Substitutions in a minibinder against a bS18 alanine N-acetyltransferase

The binder covered a stretch of exposed β-sheet, a neighbouring helix and several loops on the [ribosomal protein bS18]-alanine N-acetyltransferase from Bacillota. This surface mixed aromatic and aliphatic side chains with glutamates and arginines. All structures and effects on binding here came from computational prediction, and none was measured.

Target sequence: MQMEDIPFICEIEQEAFTTPWTKGAFENELTNNQFAHYMIMDSGGEVAGYGGMWLIMEEAHVTNIAVRDSFRGRKLGERLMRELMKTAAFLGAIRMTLEVRASNYVAQNLYEKVGFRSVGVRRGYYTDNREDAVIMWADLPKRRKDSLGD

Starting binder, 66 residues: QPPREAFEEILKIAIKLGENPNDPEALREIIKELREFLRKYDEKKQAYIPRRIAERLIAYAEKLLQ

A model of the two together, with the target as the first chain:
């Protein structure tokens, strides 16, 4: 992700979330946060989605993952999540965690497919509607380099 | 997406950590801030990911102090 991608990321944020991050928040992540790793998914020269994480030693913590509405139904969310997991493992992470709304069954099913499992529920977690969060963890394969890619 | 308030707080601390990687006094103060963050955001409240991040940042800062 580059600074010039941020306006498109903000559009996707406004589509995907009730409390979207600001342009300034993404700029701050890219310029001032050594732990942040953000990527975009380009499809046909257009920013189709993005994902981000904080990597701290051996743990990756997913902050955001979203696909633009017009690109849904093309398995881009799964590809993006798999690329985040591969990047985290390449950089030395051995496990990854995320939180997801209890009502978001599509995302939960996707995360289970790629290796996450639910480890708990936090009741009333989301302040906008007091929805519960599902806490999920995945073990990551140890990969220092993958010149063959997948 | 983590809770905005807790995430914004932990982000400020993480930036301080990046600005002061070789200053033992600053690192000790940052660890103190992170422990206060953990007391403020009880695990039973809205902060699982930010609290986990804080725990890992403490470990990272302690490693820098070695």

The binder met the target through its N-terminus, helix 1, helix 3 and the loop before helix 3. Each trial altered the incumbent, meaning the leading design at that point, and was judged against it.

Trial 1 combined p.Tyr48Leu and p.Arg56Leu and came out behind in the prediction. In helix 3, Tyr48 had hydrogen-bonded to target Trp137 and rested against Arg122 and Ile135, whereas leucine only grazed Arg122. Leu56 still lay against target Ile56 and Glu59 but could not keep arginine's salt bridge to Glu58. Either loss could have contributed.

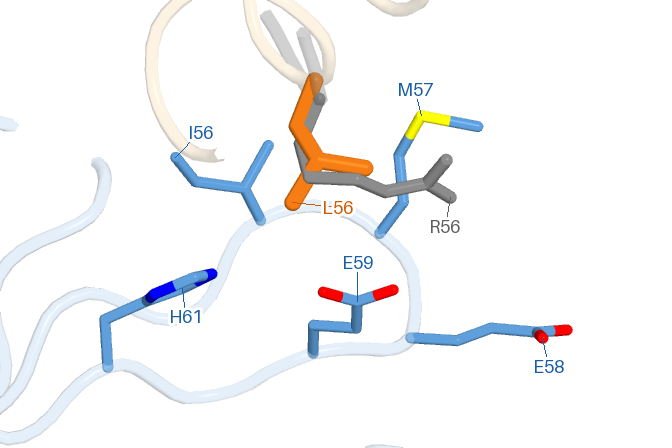
p.Arg56Leu near target Ile56, Glu58 and Glu59, with the old side chain gray, the new one orange and target residues blue. These views use one predicted model apiece and draw its polar contacts as dashes; the text goes by what most predictions agree on, which may be fewer bonds.

In trial 2, p.Ile49Val with p.Leu57Arg gave a large predicted loss. Both sat in helix 3, where Ile49 had contacted target Thr97, Leu98 and Glu99, and Leu57 had covered target Phe35 and Ile56. The variant could not be placed reliably, so its contacts offered no explanation, though a charge on that hydrophobic patch was a plausible liability.

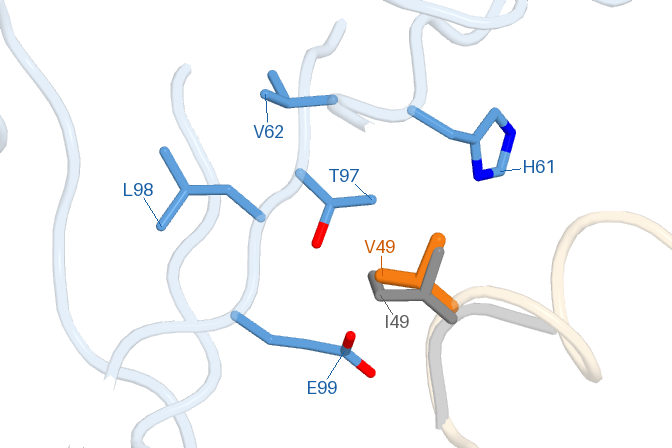
p.Ile49Val with target Thr97, Leu98 and Glu99.

Trial 3, p.Ala47Leu, was predicted to be neutral. Alanine in this loop had only brushed target Tyr125, and leucine did little more than skim Tyr125 and Arg122. The added bulk apparently found no pocket to fill.

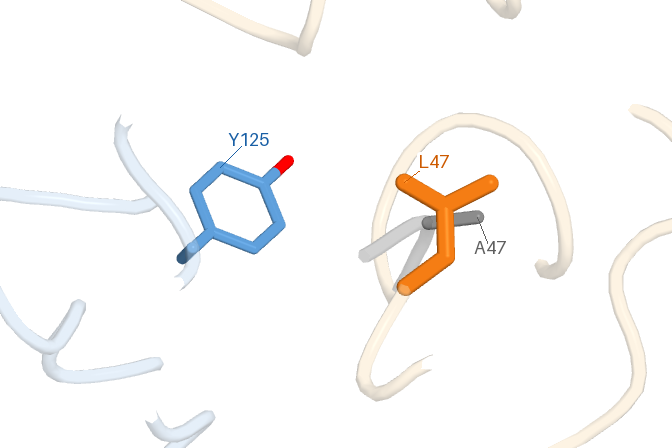
p.Ala47Leu beside target Tyr125.

Trial 4 paired p.Lys45Ala with p.Arg56Gln and left predicted binding about unchanged. Loop residue 45 went from a faint contact with target Tyr125 to nothing consistent. Gln56 stayed against target Ile56 and Glu59, giving up the Glu58 salt bridge but also removing a positive charge near Arg95. Those effects may have cancelled, and the bridge looked dispensable.

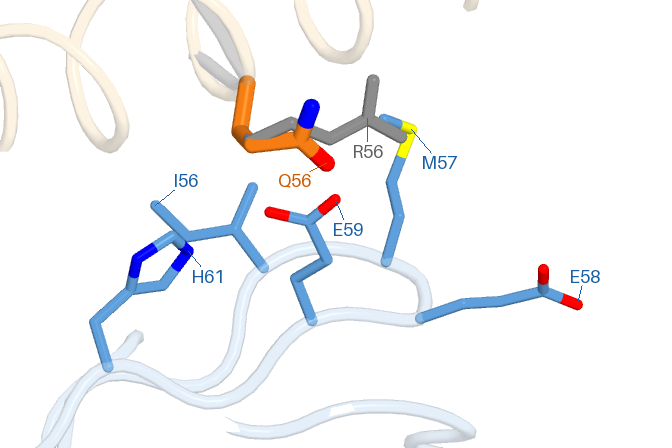
p.Arg56Gln with target Ile56, Glu58 and Glu59.

With p.Leu57Ala and p.Ala59Arg in trial 5, predicted binding was weaker. Ala57 lost target Phe35 and scarcely reached Ile56. Further along helix 3, Arg59 leaned on target Met57, which alanine had hardly met, but this probably could not repay the loss of hydrophobic cover.

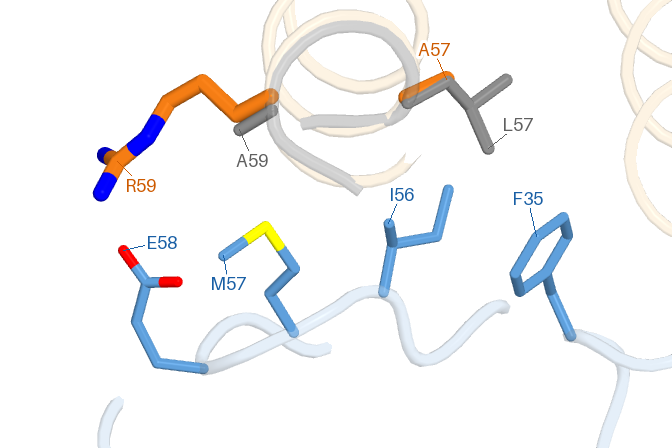
p.Leu57Ala and p.Ala59Arg near target Phe35, Ile56 and Met57.

Trial 6, p.Ile53Ala with p.Arg56Met, came out ahead in the prediction and became the incumbent. In helix 3, Ile53 had touched target Trp54, Ile56 and His61, and alanine retained Trp54. Met56 lay along target Ile56, Met57 and Glu59, with neither the Glu58 salt bridge nor the repulsion from Arg95. A flexible nonpolar chain may have suited this patch while alanine relieved crowding, but the two effects were not separated.

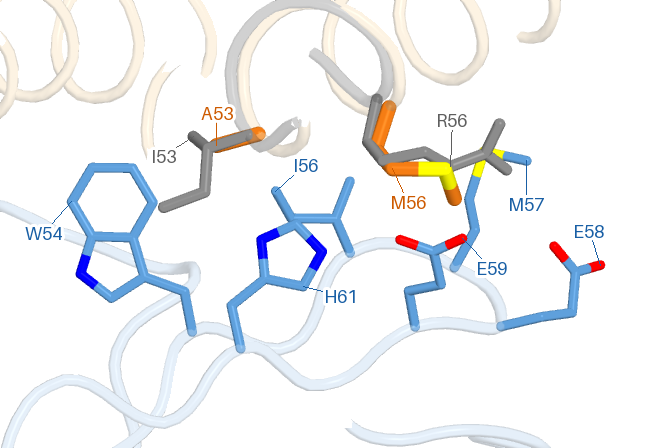
p.Arg56Met and p.Ile53Ala with target Trp54, Ile56, Met57 and Glu59.

Trial 7 made p.Leu11Gln alone, for a predicted gain, and this substitution was carried forward too. In helix 1, leucine had rested on target Asn33 and Trp54. Glutamine kept the Trp54 contact and hydrogen-bonded to target Glu29 and the Ala25 backbone, while the binder's N-terminus gained contacts with Trp21 and Asn64. An amide seemed to suit this polar face of the target's helix better than a hydrocarbon.

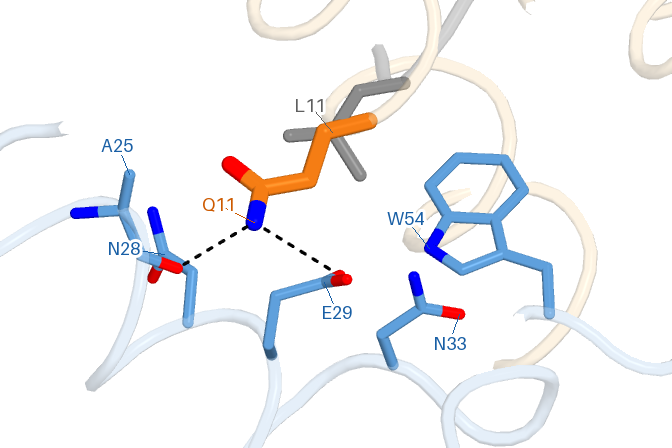
p.Leu11Gln with target Ala25, Glu29, Asn33 and Trp54.

In trial 8, p.Ala14Tyr and p.Arg52Glu together were predicted to be strongly deleterious. Tyr14 in helix 1 hydrogen-bonded to target Glu29 and Asn33 but lost alanine's contact with Phe35. In helix 3, Glu52 replaced a salt bridge to target Glu59 with two neighbouring negative charges and no longer reached Trp137. The charge reversal was the obvious suspect, although the bulky tyrosine may also have displaced helix 1.

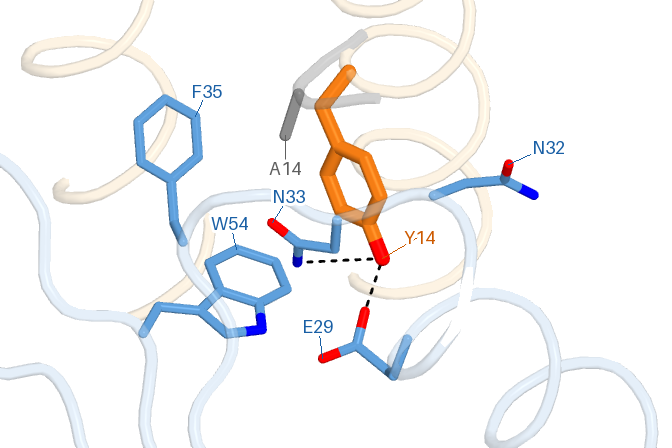
p.Ala14Tyr among target Glu29, Asn33, Phe35 and Trp54.

Trial 9 introduced p.Ile10Tyr and p.Gln46Asp, which together were expected to enhance affinity and gave the new incumbent. Tyr10 in helix 1 met target Trp54, as isoleucine had, but with an aromatic face. In the loop, Gln46 had hydrogen-bonded to the target's Gly124 backbone; Asp46 instead bonded through its own backbone to Tyr125 and stayed against that residue. Binder Pro2 also gained a backbone hydrogen bond to target Trp21, so a small reseating may have helped. Neither substitution could be credited alone.

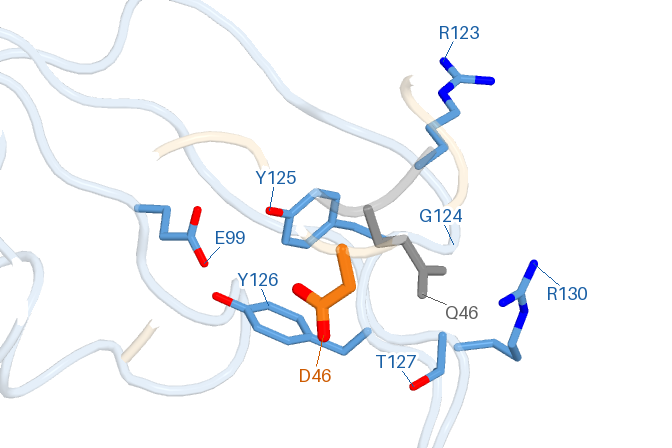
p.Gln46Asp beside target Gly124, Tyr125 and Tyr126.

Predicted binding was much weaker in trial 10, with p.Asp46Tyr and p.Ala53His. Tyr46 lost the backbone bond to target Tyr125 and only skimmed the surrounding loop, and binder Tyr48 lost its hold on target Thr97 and Tyr125. His53 added a hydrogen bond to target His61, yet one or both larger side chains seemingly pushed the binder out of position.

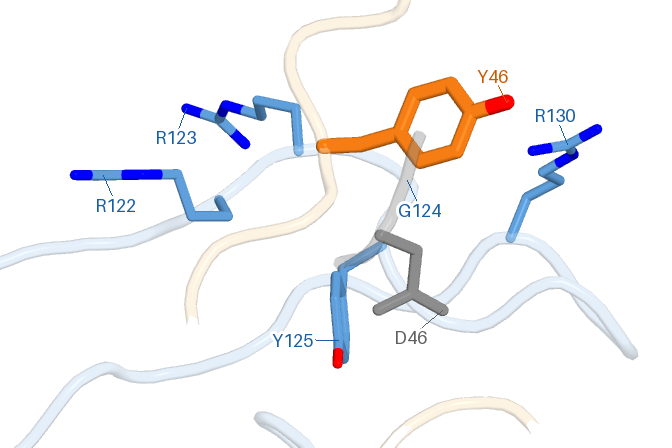
p.Asp46Tyr near target Arg122, Gly124 and Tyr125, with the old binder superimposed on the new pose.

Trial 11, p.Gln1Tyr plus p.Ile49Thr, came out behind in the prediction. The N-terminal glutamine had hydrogen-bonded to target Glu13 and nestled against Phe17, Trp21 and Asn64, whereas tyrosine made only glancing contacts. Thr49 added a hydrogen bond to target Glu99 but lost Thr97 and Leu98, suggesting that a polar bond was poor compensation for isoleucine's reach.

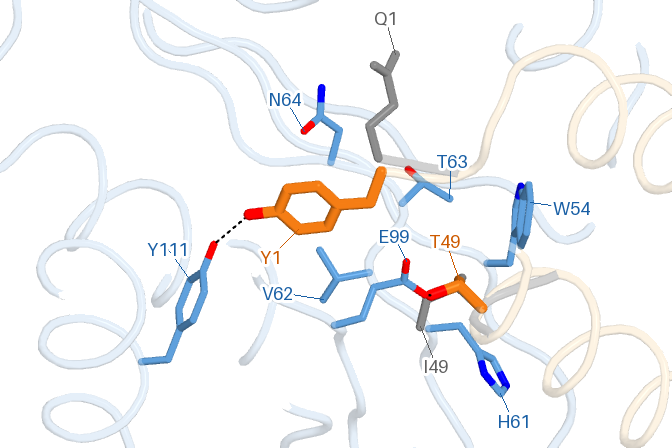
p.Gln1Tyr and p.Ile49Thr with target Trp54, His61, Asn64 and Glu99.

Trial 12 brought p.Ala47Asn and p.Tyr48Ile, and a predicted loss. Asn47 picked up target Arg122, but Ile48 touched only Thr127, forfeiting tyrosine's hydrogen bonds to Thr97, Trp137 and Tyr125. As in trial 1, an aliphatic residue appeared unable to replace the ring and its hydroxyl, though again it was not tested alone.

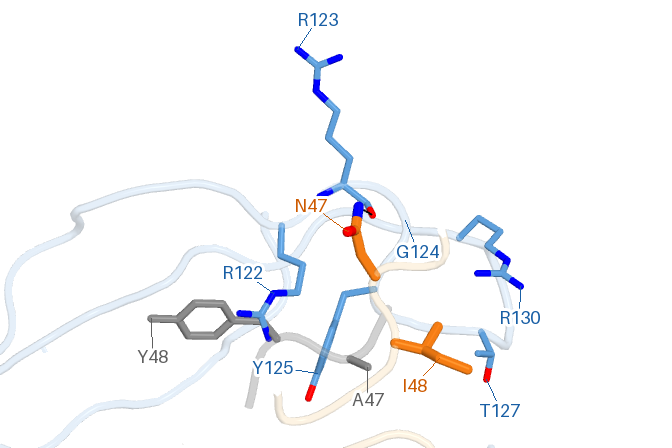
p.Tyr48Ile and p.Ala47Asn near target Arg122, Tyr125 and Thr127, with the old binder superimposed on the new pose.

In trial 13, p.Phe7Ile was expected to reduce affinity. The helix 1 phenylalanine had spanned target Trp21, Ala25, Glu29 and Trp54, while isoleucine reached only the tryptophans. Binder Pro2 and Gln11 also lost hydrogen bonds, so the ring probably steadied its neighbours as well as filling the site.

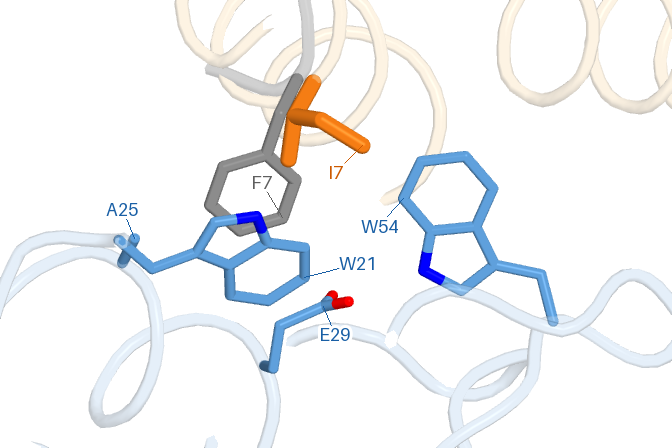
p.Phe7Ile among target Trp21, Ala25, Glu29 and Trp54.

Trial 14 combined p.Pro2Thr and p.Leu17Thr and was predicted to be deleterious. Near the N-terminus, Thr2 added hydrogen bonds to the target's Thr63 backbone but lacked proline's snug fit against Trp21. Thr17 in helix 1 kept target Phe35 and bonded to Gln34, while binder Gly18 lost its own bond to Gln34. The new polar contacts perhaps did not offset the smaller nonpolar surface.

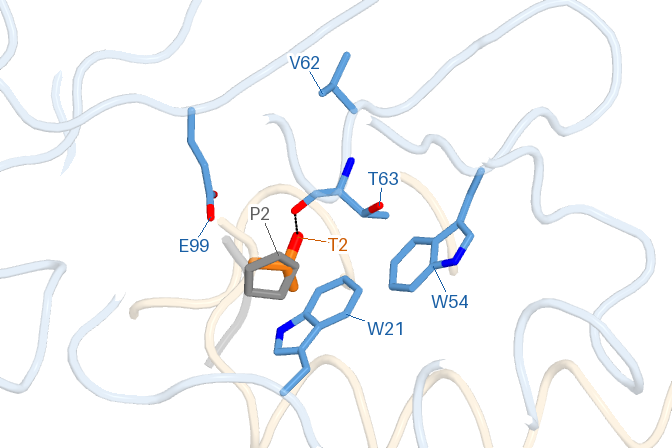
p.Pro2Thr with target Trp21 and Thr63.

Trial 15, p.Asp46Val, was neutral in the prediction and was not kept. Valine lost the backbone bond to target Tyr125 and hardly touched it. Neither that bond nor the negative charge therefore seemed essential, which pointed tentatively to Tyr10 as the source of the trial 9 gain.

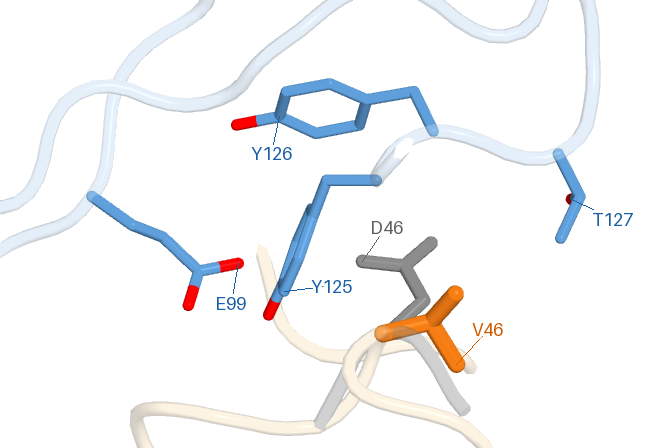
p.Asp46Val near target Tyr125, Tyr126 and Thr127.

For p.Tyr10Phe in trial 16, predicted binding was essentially the same, and tyrosine stayed. Both rings lay against target Trp54, so the hydroxyl appeared to add little.

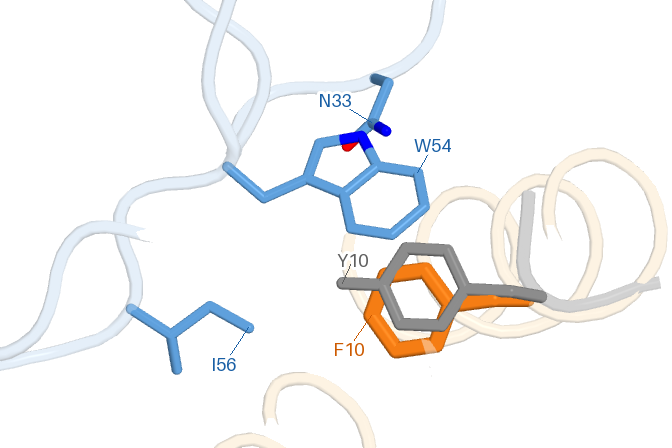
p.Tyr10Phe beside target Trp54.

Trial 17, p.Gln1Glu, gave a predicted loss. Glutamate kept target Phe17 and formed a salt bridge with Arg101, but left Glu13, Trp21 and Asn64. A carboxylate cannot donate the hydrogen bond that glutamine's amide can, and repulsion from Glu13 probably steered it away.

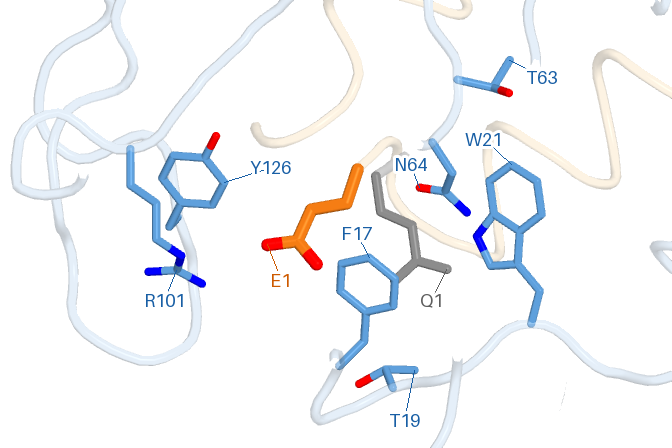
p.Gln1Glu with target Phe17, Trp21, Asn64 and Arg101.

The best design overall was the incumbent from trial 9, carrying p.Ile10Tyr, p.Leu11Gln, p.Gln46Asp, p.Ile53Ala and p.Arg56Met. Its predicted binding was much stronger than that of the starting binder, and its interface was modelled with confidence.

Final binder: QPPREAFEEYQKIAIKLGENPNDPEALREIIKELREFLRKYDEKKDAYIPRRAAEMLIAYAEKLLQ

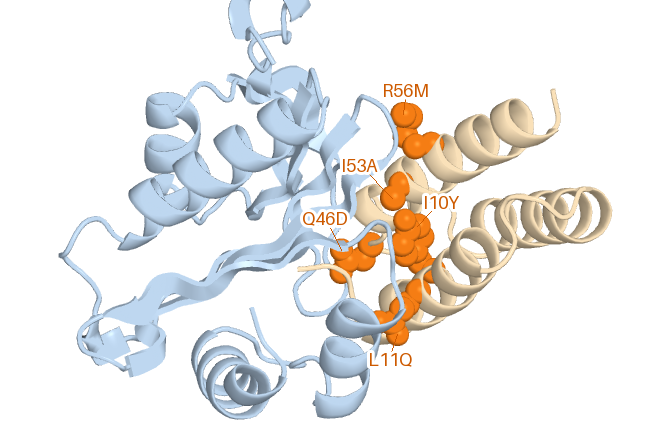
The whole final complex, with the target pale blue, the binder pale orange and side chains that differ from the start as orange spheres.

At the binder's N-terminal end, the predictions favored a neutral amide at position 1 facing target Glu13, a phenylalanine at 7 between target Trp21 and Trp54, and a glutamine at 11 bonding to target Ala25 and Glu29. Single substitutions supported each of these. At position 10, tyrosine and phenylalanine served equally against target Trp54.

In helix 3 the evidence came from paired substitutions and was less certain. The predictions favored Tyr48 bonding to target Thr97 and Trp137, Ile49 against the sheet, Arg52 opposite target Glu59, a small residue at 53 together with methionine at 56, and Leu57 over target Phe35 and Ile56. Binder positions 45 to 47 were fairly tolerant, although tyrosine at 46 was suspect. The changes to avoid were acidic side chains facing the target's glutamates, bulky rings at binder positions 14 and 53, and giving up well-fitted aromatic or hydrophobic contacts for an extra hydrogen bond.